Antibody variants against a Leucobacter zinc ribbon protein

The binder covers one face of a helix, the loop that follows it and the start of a strand on a putative nucleic acid-binding Zn ribbon protein from Leucobacter. The helix mixes nonpolar and polar side chains, while the loop and strand carry several charges.

Target sequence: MLESVVVDMGWSSELEQARIIEEWPAFVGTATAEHTTVTGIRDGVLEIQCDSTTWATELRRLRAEMLTRLLTEYPDSEIRDLRFRAPGAPSWRHGPRVVPGRGPRDTYG

Starting antibody Fv: VH: QVQLVQSGAEVKKPGASVKVSCKAFGYTFTNSASHWVRQAPGQGLEWVGWIRPDSGKTNYAQKFQGRVTMTRDTSISTAYMELSRLRSDDTAVYYCARPPEGNIFPAIWGQGTMVTVSS VL: DIQMTQSPSSVSASVGDRVTIACRASESTDAVINWYQQRPGKAPQLLIYADSTLQSGVPSRFSGSGSGTDFTLTINSLQPEDFATYYCQQFYDRLYTFGGGTKLEIK

Residues are numbered sequentially along each chain, not by an antibody scheme. Every structure and change in binding here is computed rather than measured. Each round mutates the running best, initially the starting design, and is compared with it.

Round 1. Light-chain Asp30 hydrogen-bonds through its backbone to target Arg63 and forms a salt bridge with Arg83, but lies against the like-charged Asp81. Light-chain Asp51 grazes target Ala64. Suppose Asp30→Leu/Asp51→Trp were introduced: what would happen to binding? Result: It is predicted to weaken sharply. No reliable pose emerges, so neither bulky, nonpolar replacement can be singled out.

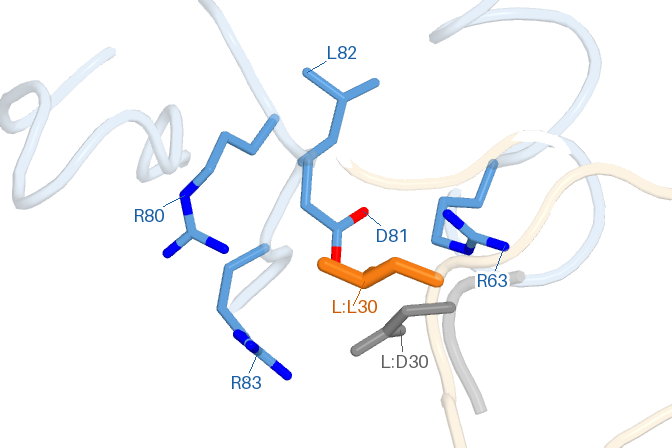
Light-chain Asp30→Leu is laid onto the earlier pose, with the old side chain gray, the new one orange, and target Arg63, Arg80, Asp81, Leu82 and Arg83 blue. Here and below, any dashes link polar atoms that lie close in one sampled model; some don't hold up in repeat predictions, and the text doesn't count them.

Round 2. Heavy-chain Asn103 brushes target Thr68 and Thr72, and light-chain Asp93 rests against target Arg80. Is binding gained or reduced with Asn103→Ser/Asp93→Glu? Result: Greatly reduced, in the prediction. Both mutations are chemically mild, yet the complex cannot be modelled with confidence, leaving the cause open.

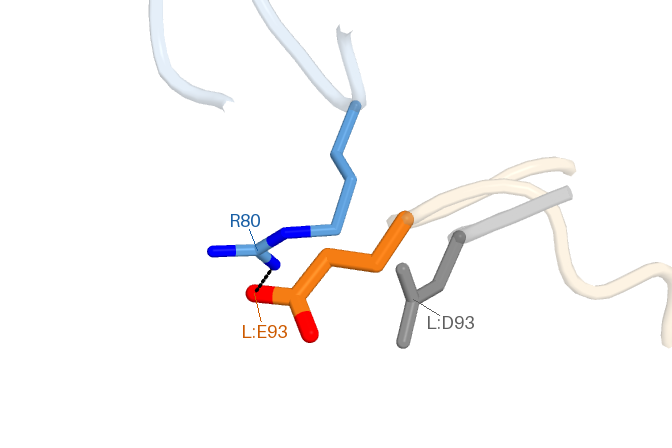
Light-chain Asp93→Glu is shown with target Arg80.

Round 3. Light-chain Phe91, in CDR-L3, lies against Leu71 of the target helix. What does Phe91→Tyr do to binding? Result: It greatly enhances predicted binding and is carried forward. Tyrosine keeps the ring on Leu71 and adds a hydroxyl, though no new contact explains the size of the gain.

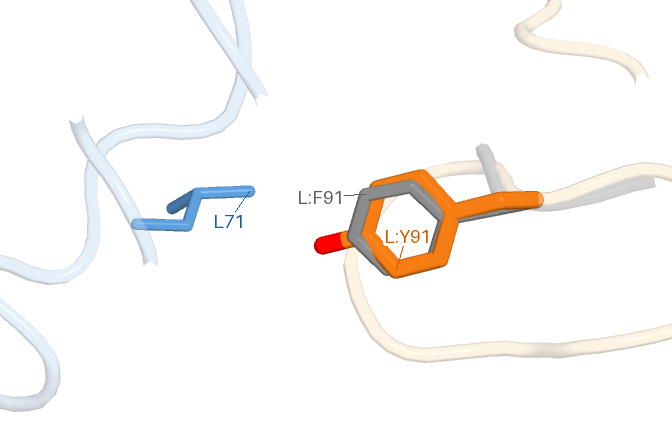
Light-chain Phe91→Tyr is shown with target Leu71.

Round 4. Heavy-chain Arg52 rests on target Pro75, hydrogen-bonds to its backbone and forms a salt bridge with Asp76. Heavy-chain Gly102 just reaches target Thr72. If the binder carried Arg52→Tyr/Gly102→Tyr, would binding get stronger? Result: No, it is expected to weaken severely. There is no dependable pose; losing the salt bridge or adding bulk at the glycine could be responsible.

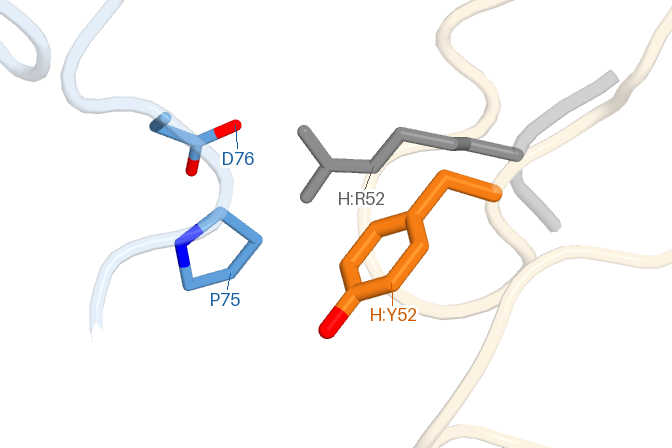
Heavy-chain Arg52→Tyr is shown with target Pro75 and Asp76.

Round 5. Heavy-chain Gly102, in CDR-H3, only skims target Thr72. Should we expect Gly102→Asp to boost binding? Result: No, expect essentially no change, and the running best stands. Aspartate also just skims Thr72, which suggests room for a small side chain but little for it to do.

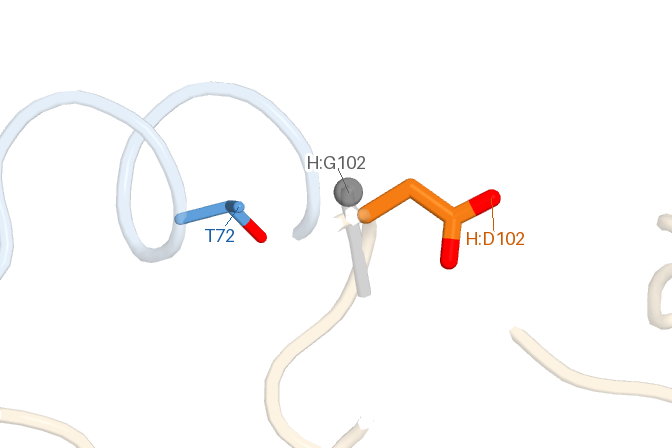
Heavy-chain Gly102→Asp is shown with target Thr72.

Round 6. Light-chain Asp30, in CDR-L1, makes a backbone hydrogen bond to target Arg63 and sits against Asp81 of the target strand. Is Asp30→Ser a gain or a loss for binding? Result: A predicted gain, and it joins the running best. Serine hydrogen-bonds to Asp81, probably replacing repulsion between two carboxylates with a favorable polar contact.

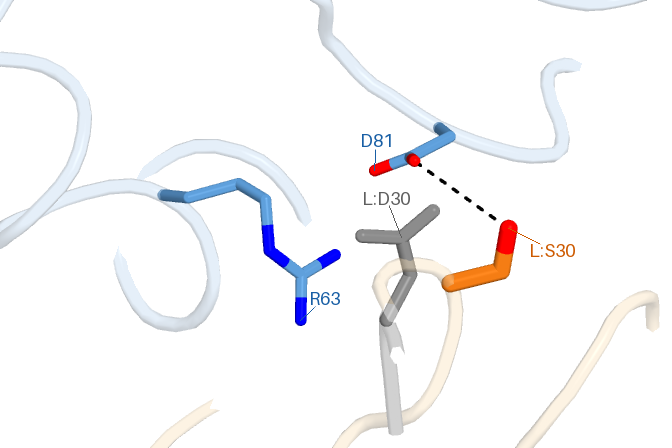
Light-chain Asp30→Ser is shown with target Arg63 and Asp81.

Round 7. Light-chain Asp51 and Asp93 contact target Ala64 and Arg80, respectively. Suppose Asp51→Asn/Asp93→Asn were introduced: what would happen to binding? Result: It is predicted to weaken. Both asparagines keep those contacts, so lost negative charge is a plausible cause, perhaps beside Arg80, though the two effects cannot be separated.

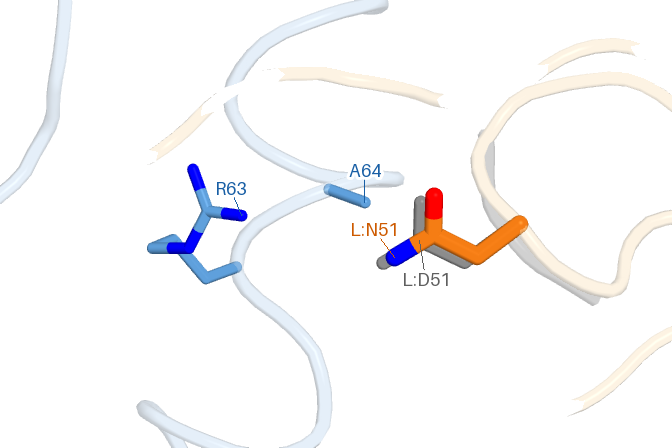
Light-chain Asp51→Asn is shown with target Arg63 and Ala64.

Round 8. Light-chain Tyr91 leans on target Leu71. Is binding gained or reduced with Tyr91→Val? Result: Reduced, as computed. Valine makes no consistent target contact, probably being too short to reach where either aromatic ring does. A new contact between heavy-chain Ile104 and target Thr68 does not make up the difference.

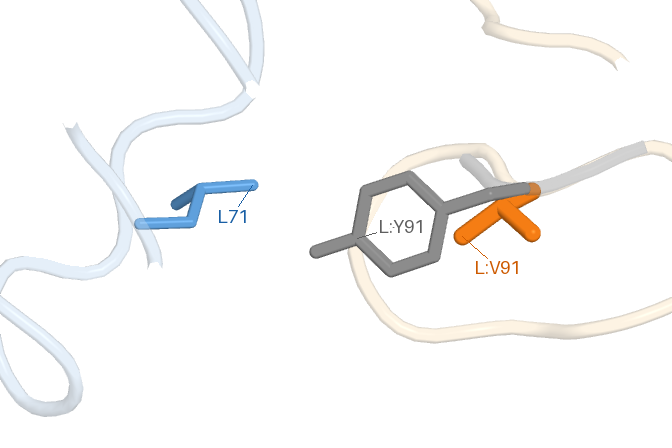
Light-chain Tyr91→Val is shown with target Leu71.

Round 9. Heavy-chain Asn103 grazes target Thr68 and Thr72, while light-chain Ala50, in CDR-L2, sits on target Ala64. What does Asn103→Glu/Ala50→His do to binding? Result: It severely impairs predicted binding. Glutamate still only grazes the threonines, while histidine contacts target Ala64, Glu65 and Thr68, hydrogen-bonding to the last. Heavy-chain Ile104 shifts from target Thr72 to Thr68, heavy-chain Phe105 loses Thr68, and light-chain Asp51 loses Ala64. Histidine may gain its contacts at its neighbors' expense, though glutamate may also contribute to the loss.

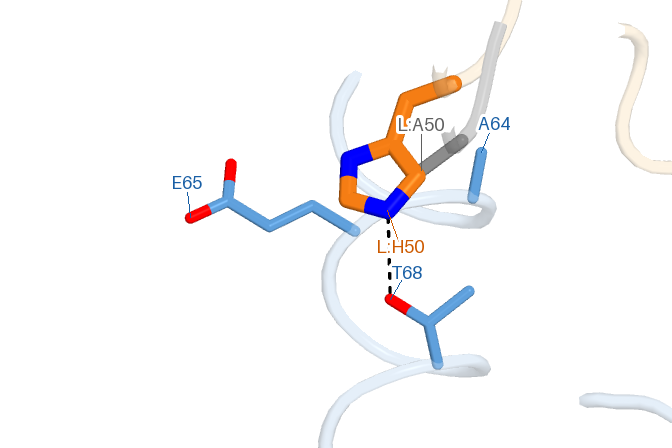
Light-chain Ala50→His is shown with target Ala64, Glu65 and Thr68.

Round 10. Heavy-chain Arg52 touches target Pro75 and pairs with Asp76, and light-chain Val32 rests on target Ala64. If the binder carried Arg52→His/Val32→Tyr, would binding get stronger? Result: No, it is predicted to be far weaker, with no trustworthy pose. Histidine is shorter than arginine and mostly neutral, so it probably cannot keep the salt bridge, and tyrosine may crowd the helix.

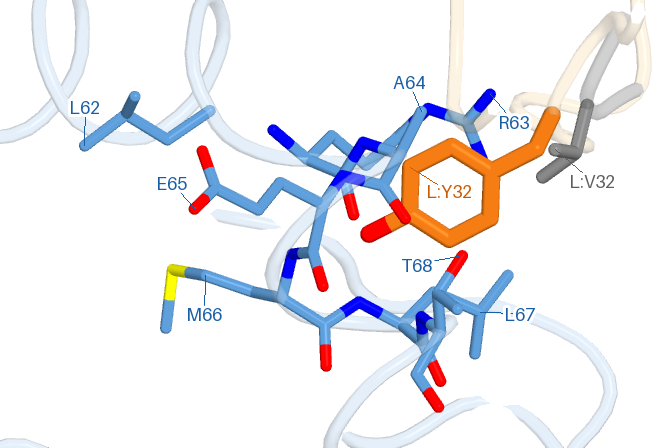
Light-chain Val32→Tyr is laid onto the earlier pose beside target Leu62 through Thr68.

Round 11. Heavy-chain Asn31, in CDR-H1, brushes target Pro75, and light-chain Tyr92, in CDR-L3, hydrogen-bonds to target Arg80. Should we expect Asn31→Lys/Tyr92→Leu to boost binding? Result: Yes, a boost is predicted, and both mutations are kept. Neither new residue holds a steady contact with the target, so the contacts do not explain the gain or show which mutation supplies it.

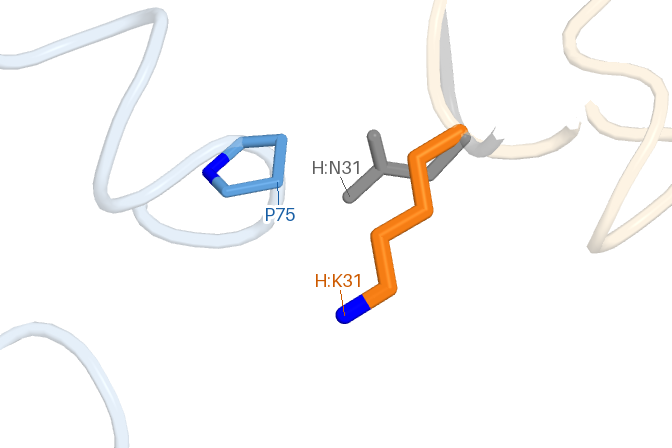
Heavy-chain Asn31→Lys is shown with target Pro75.

Round 12. Heavy-chain Asn103, in CDR-H3, lightly touches target Thr68 and Thr72. Is Asn103→Tyr a gain or a loss for binding? Result: A large predicted loss, and the binder can no longer be placed reliably. Variants with serine or glutamate here also fare badly, albeit with second mutations, so asparagine may help shape the loop.

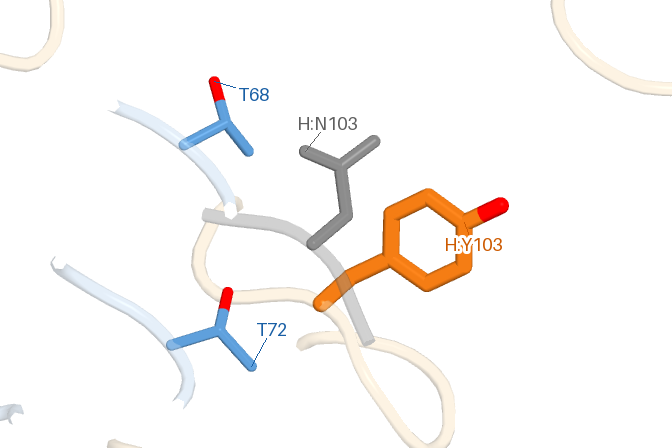
Heavy-chain Asn103→Tyr is shown with target Thr68 and Thr72.

Round 13. Light-chain Ala31 makes a backbone hydrogen bond to target Arg63. Suppose Ala31→Asp were introduced: what would happen to binding? Result: It is expected to weaken. Aspartate trades that bond for a salt bridge with Arg63, and heavy-chain Lys57 gains one with target Asp76. However, light-chain Ser30 leaves target Asp81 for the Arg80 backbone, light-chain Val32 moves from target Ala64 to Leu67, and light-chain Asp51 loses Ala64. The rearrangement seems to cost more than the charge pairs return.

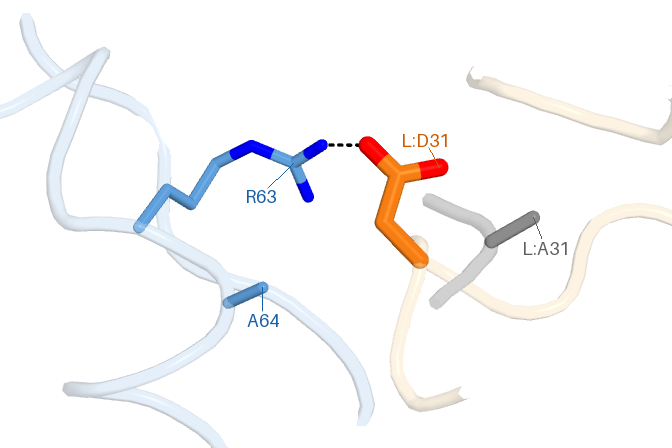
Light-chain Ala31→Asp is shown with target Arg63 and Ala64.

Round 14. Light-chain Thr29 has only glancing contact with target Arg63 and Asp81. Is binding gained or reduced with Thr29→Asn? Result: Sharply reduced, in the prediction. Asparagine makes no lasting target contact, but so small a change hardly explains the drop. Threonine may support the conformation of CDR-L1.

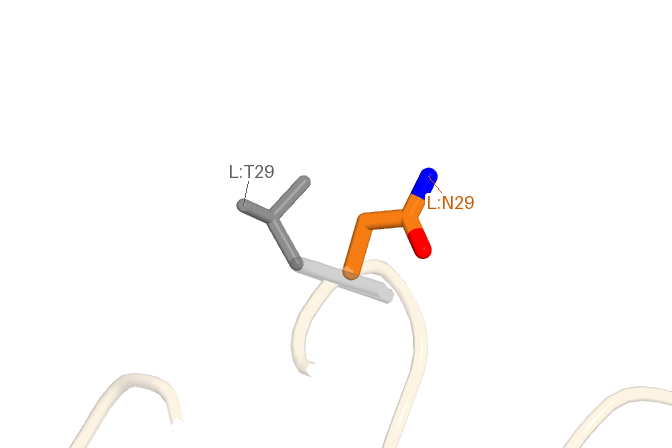
Light-chain Thr29→Asn is shown with no target residue near enough to draw.

Round 15. Light-chain Thr53, in CDR-L2, just reaches target Glu65. What does Thr53→Arg do to binding? Result: It leaves predicted binding about the same and is not kept. Arginine lies against Glu65 and forms a salt bridge, whose benefit may be offset by the cost of shedding water and immobilizing a long side chain.

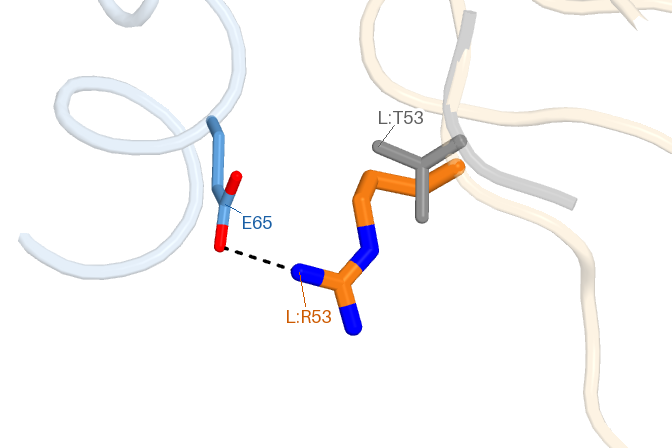
Light-chain Thr53→Arg is shown with target Glu65.

Round 16. Light-chain Ser30 hydrogen-bonds to target Asp81 and, through its backbone, to Arg63. Light-chain Asp51 rests on target Ala64. If the binder carried Ser30→Asp/Asp51→Val, would binding get stronger? Result: No, it is computed to weaken greatly. The new aspartate only grazes Arg63, valine scarcely meets Ala64, and light-chain Ala31 loses its backbone bond to Arg63. Renewed repulsion from Asp81 would fit round 6, though valine may add to the loss.

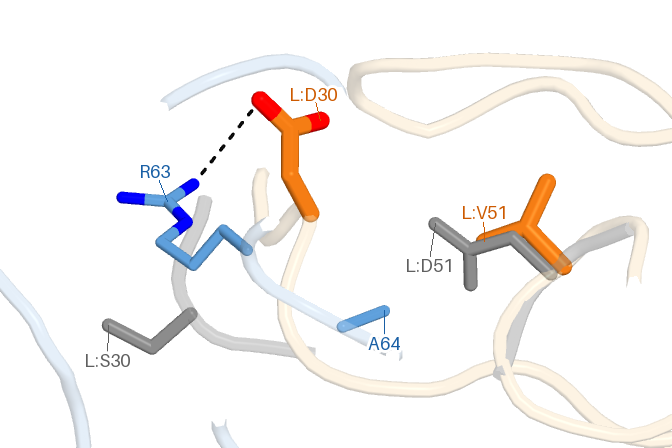
Light-chain Ser30→Asp/Asp51→Val is shown with target Arg63 and Ala64, the old binder laid onto the new pose.

Round 17. Heavy-chain Arg52 bonds to the backbone of target Pro75 and pairs with Asp76, while light-chain Val32 contacts target Ala64. Is Arg52→Met/Val32→Tyr a gain or a loss for binding? Result: A large predicted loss, without a convincing pose. Methionine is long but cannot form the salt bridge. Since round 10 shares the tyrosine, crowding at the helix could equally explain both outcomes.

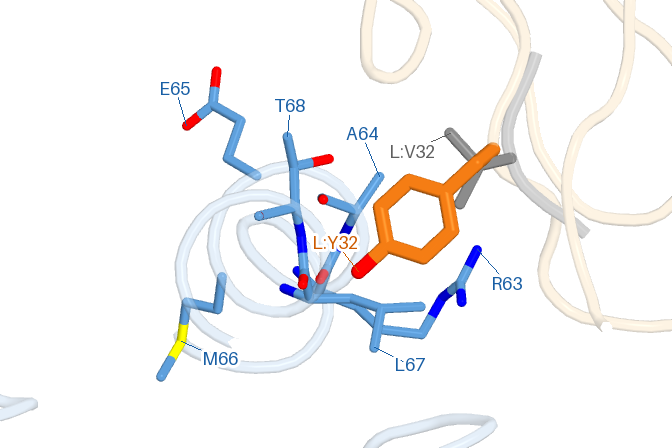
Light-chain Val32→Tyr is laid onto the earlier pose beside target Arg63 through Thr68.

The best design overall comes from round 11 and carries heavy-chain Asn31→Lys with light-chain Asp30→Ser/Phe91→Tyr/Tyr92→Leu. Its interface is modelled with confidence, and its predicted binding is far better than that of the starting design.

Final sequences: VH: QVQLVQSGAEVKKPGASVKVSCKAFGYTFTKSASHWVRQAPGQGLEWVGWIRPDSGKTNYAQKFQGRVTMTRDTSISTAYMELSRLRSDDTAVYYCARPPEGNIFPAIWGQGTMVTVSS VL: DIQMTQSPSSVSASVGDRVTIACRASESTSAVINWYQQRPGKAPQLLIYADSTLQSGVPSRFSGSGSGTDFTLTINSLQPEDFATYYCQQYLDRLYTFGGGTKLEIK

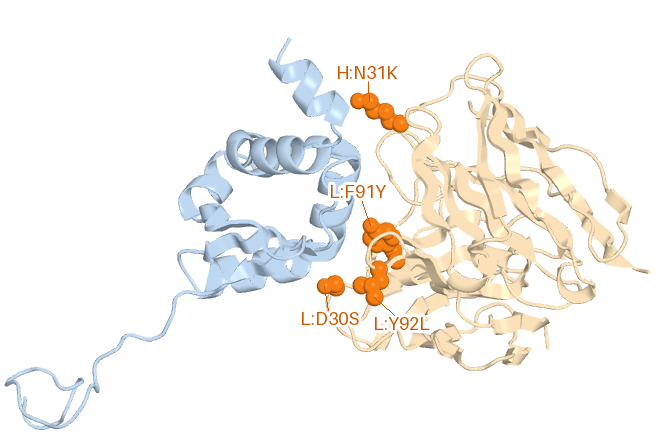
The final complex has the target in pale blue, the binder in pale orange and the side chains that differ from the start as orange spheres.

Along the target helix, the predictions favor an aromatic ring at light-chain position 91, preferably tyrosine, against Leu71. Heavy-chain Ile104 covers target Leu71 and Thr72, while heavy-chain Phe105 and the light-chain framework residue Tyr49 cover Thr68. Compact light-chain Val32, Ala50 and Asp51 surround target Ala64, and the backbones of light-chain Ser30 and Ala31 hold target Arg63.

On the loop and strand, the predictions favor a small, neutral hydrogen-bonding residue at light-chain position 30, facing target Asp81. The best model also pairs heavy-chain Arg52 and Lys57 with target Asp76 and Glu78, and light-chain Asp93 with target Arg80, though no round isolates these salt bridges. Heavy-chain Lys31 and light-chain Leu92 are favored as a pair, for reasons that remain unclear.

The predictions argue against acidic residues at light-chain positions 30 and 31 and, less certainly, against bulky ones around target Ala64. They also favor keeping heavy-chain Asn103 and light-chain Thr29 despite their slight contacts, and preserving the existing fit over adding a salt bridge that disturbs it.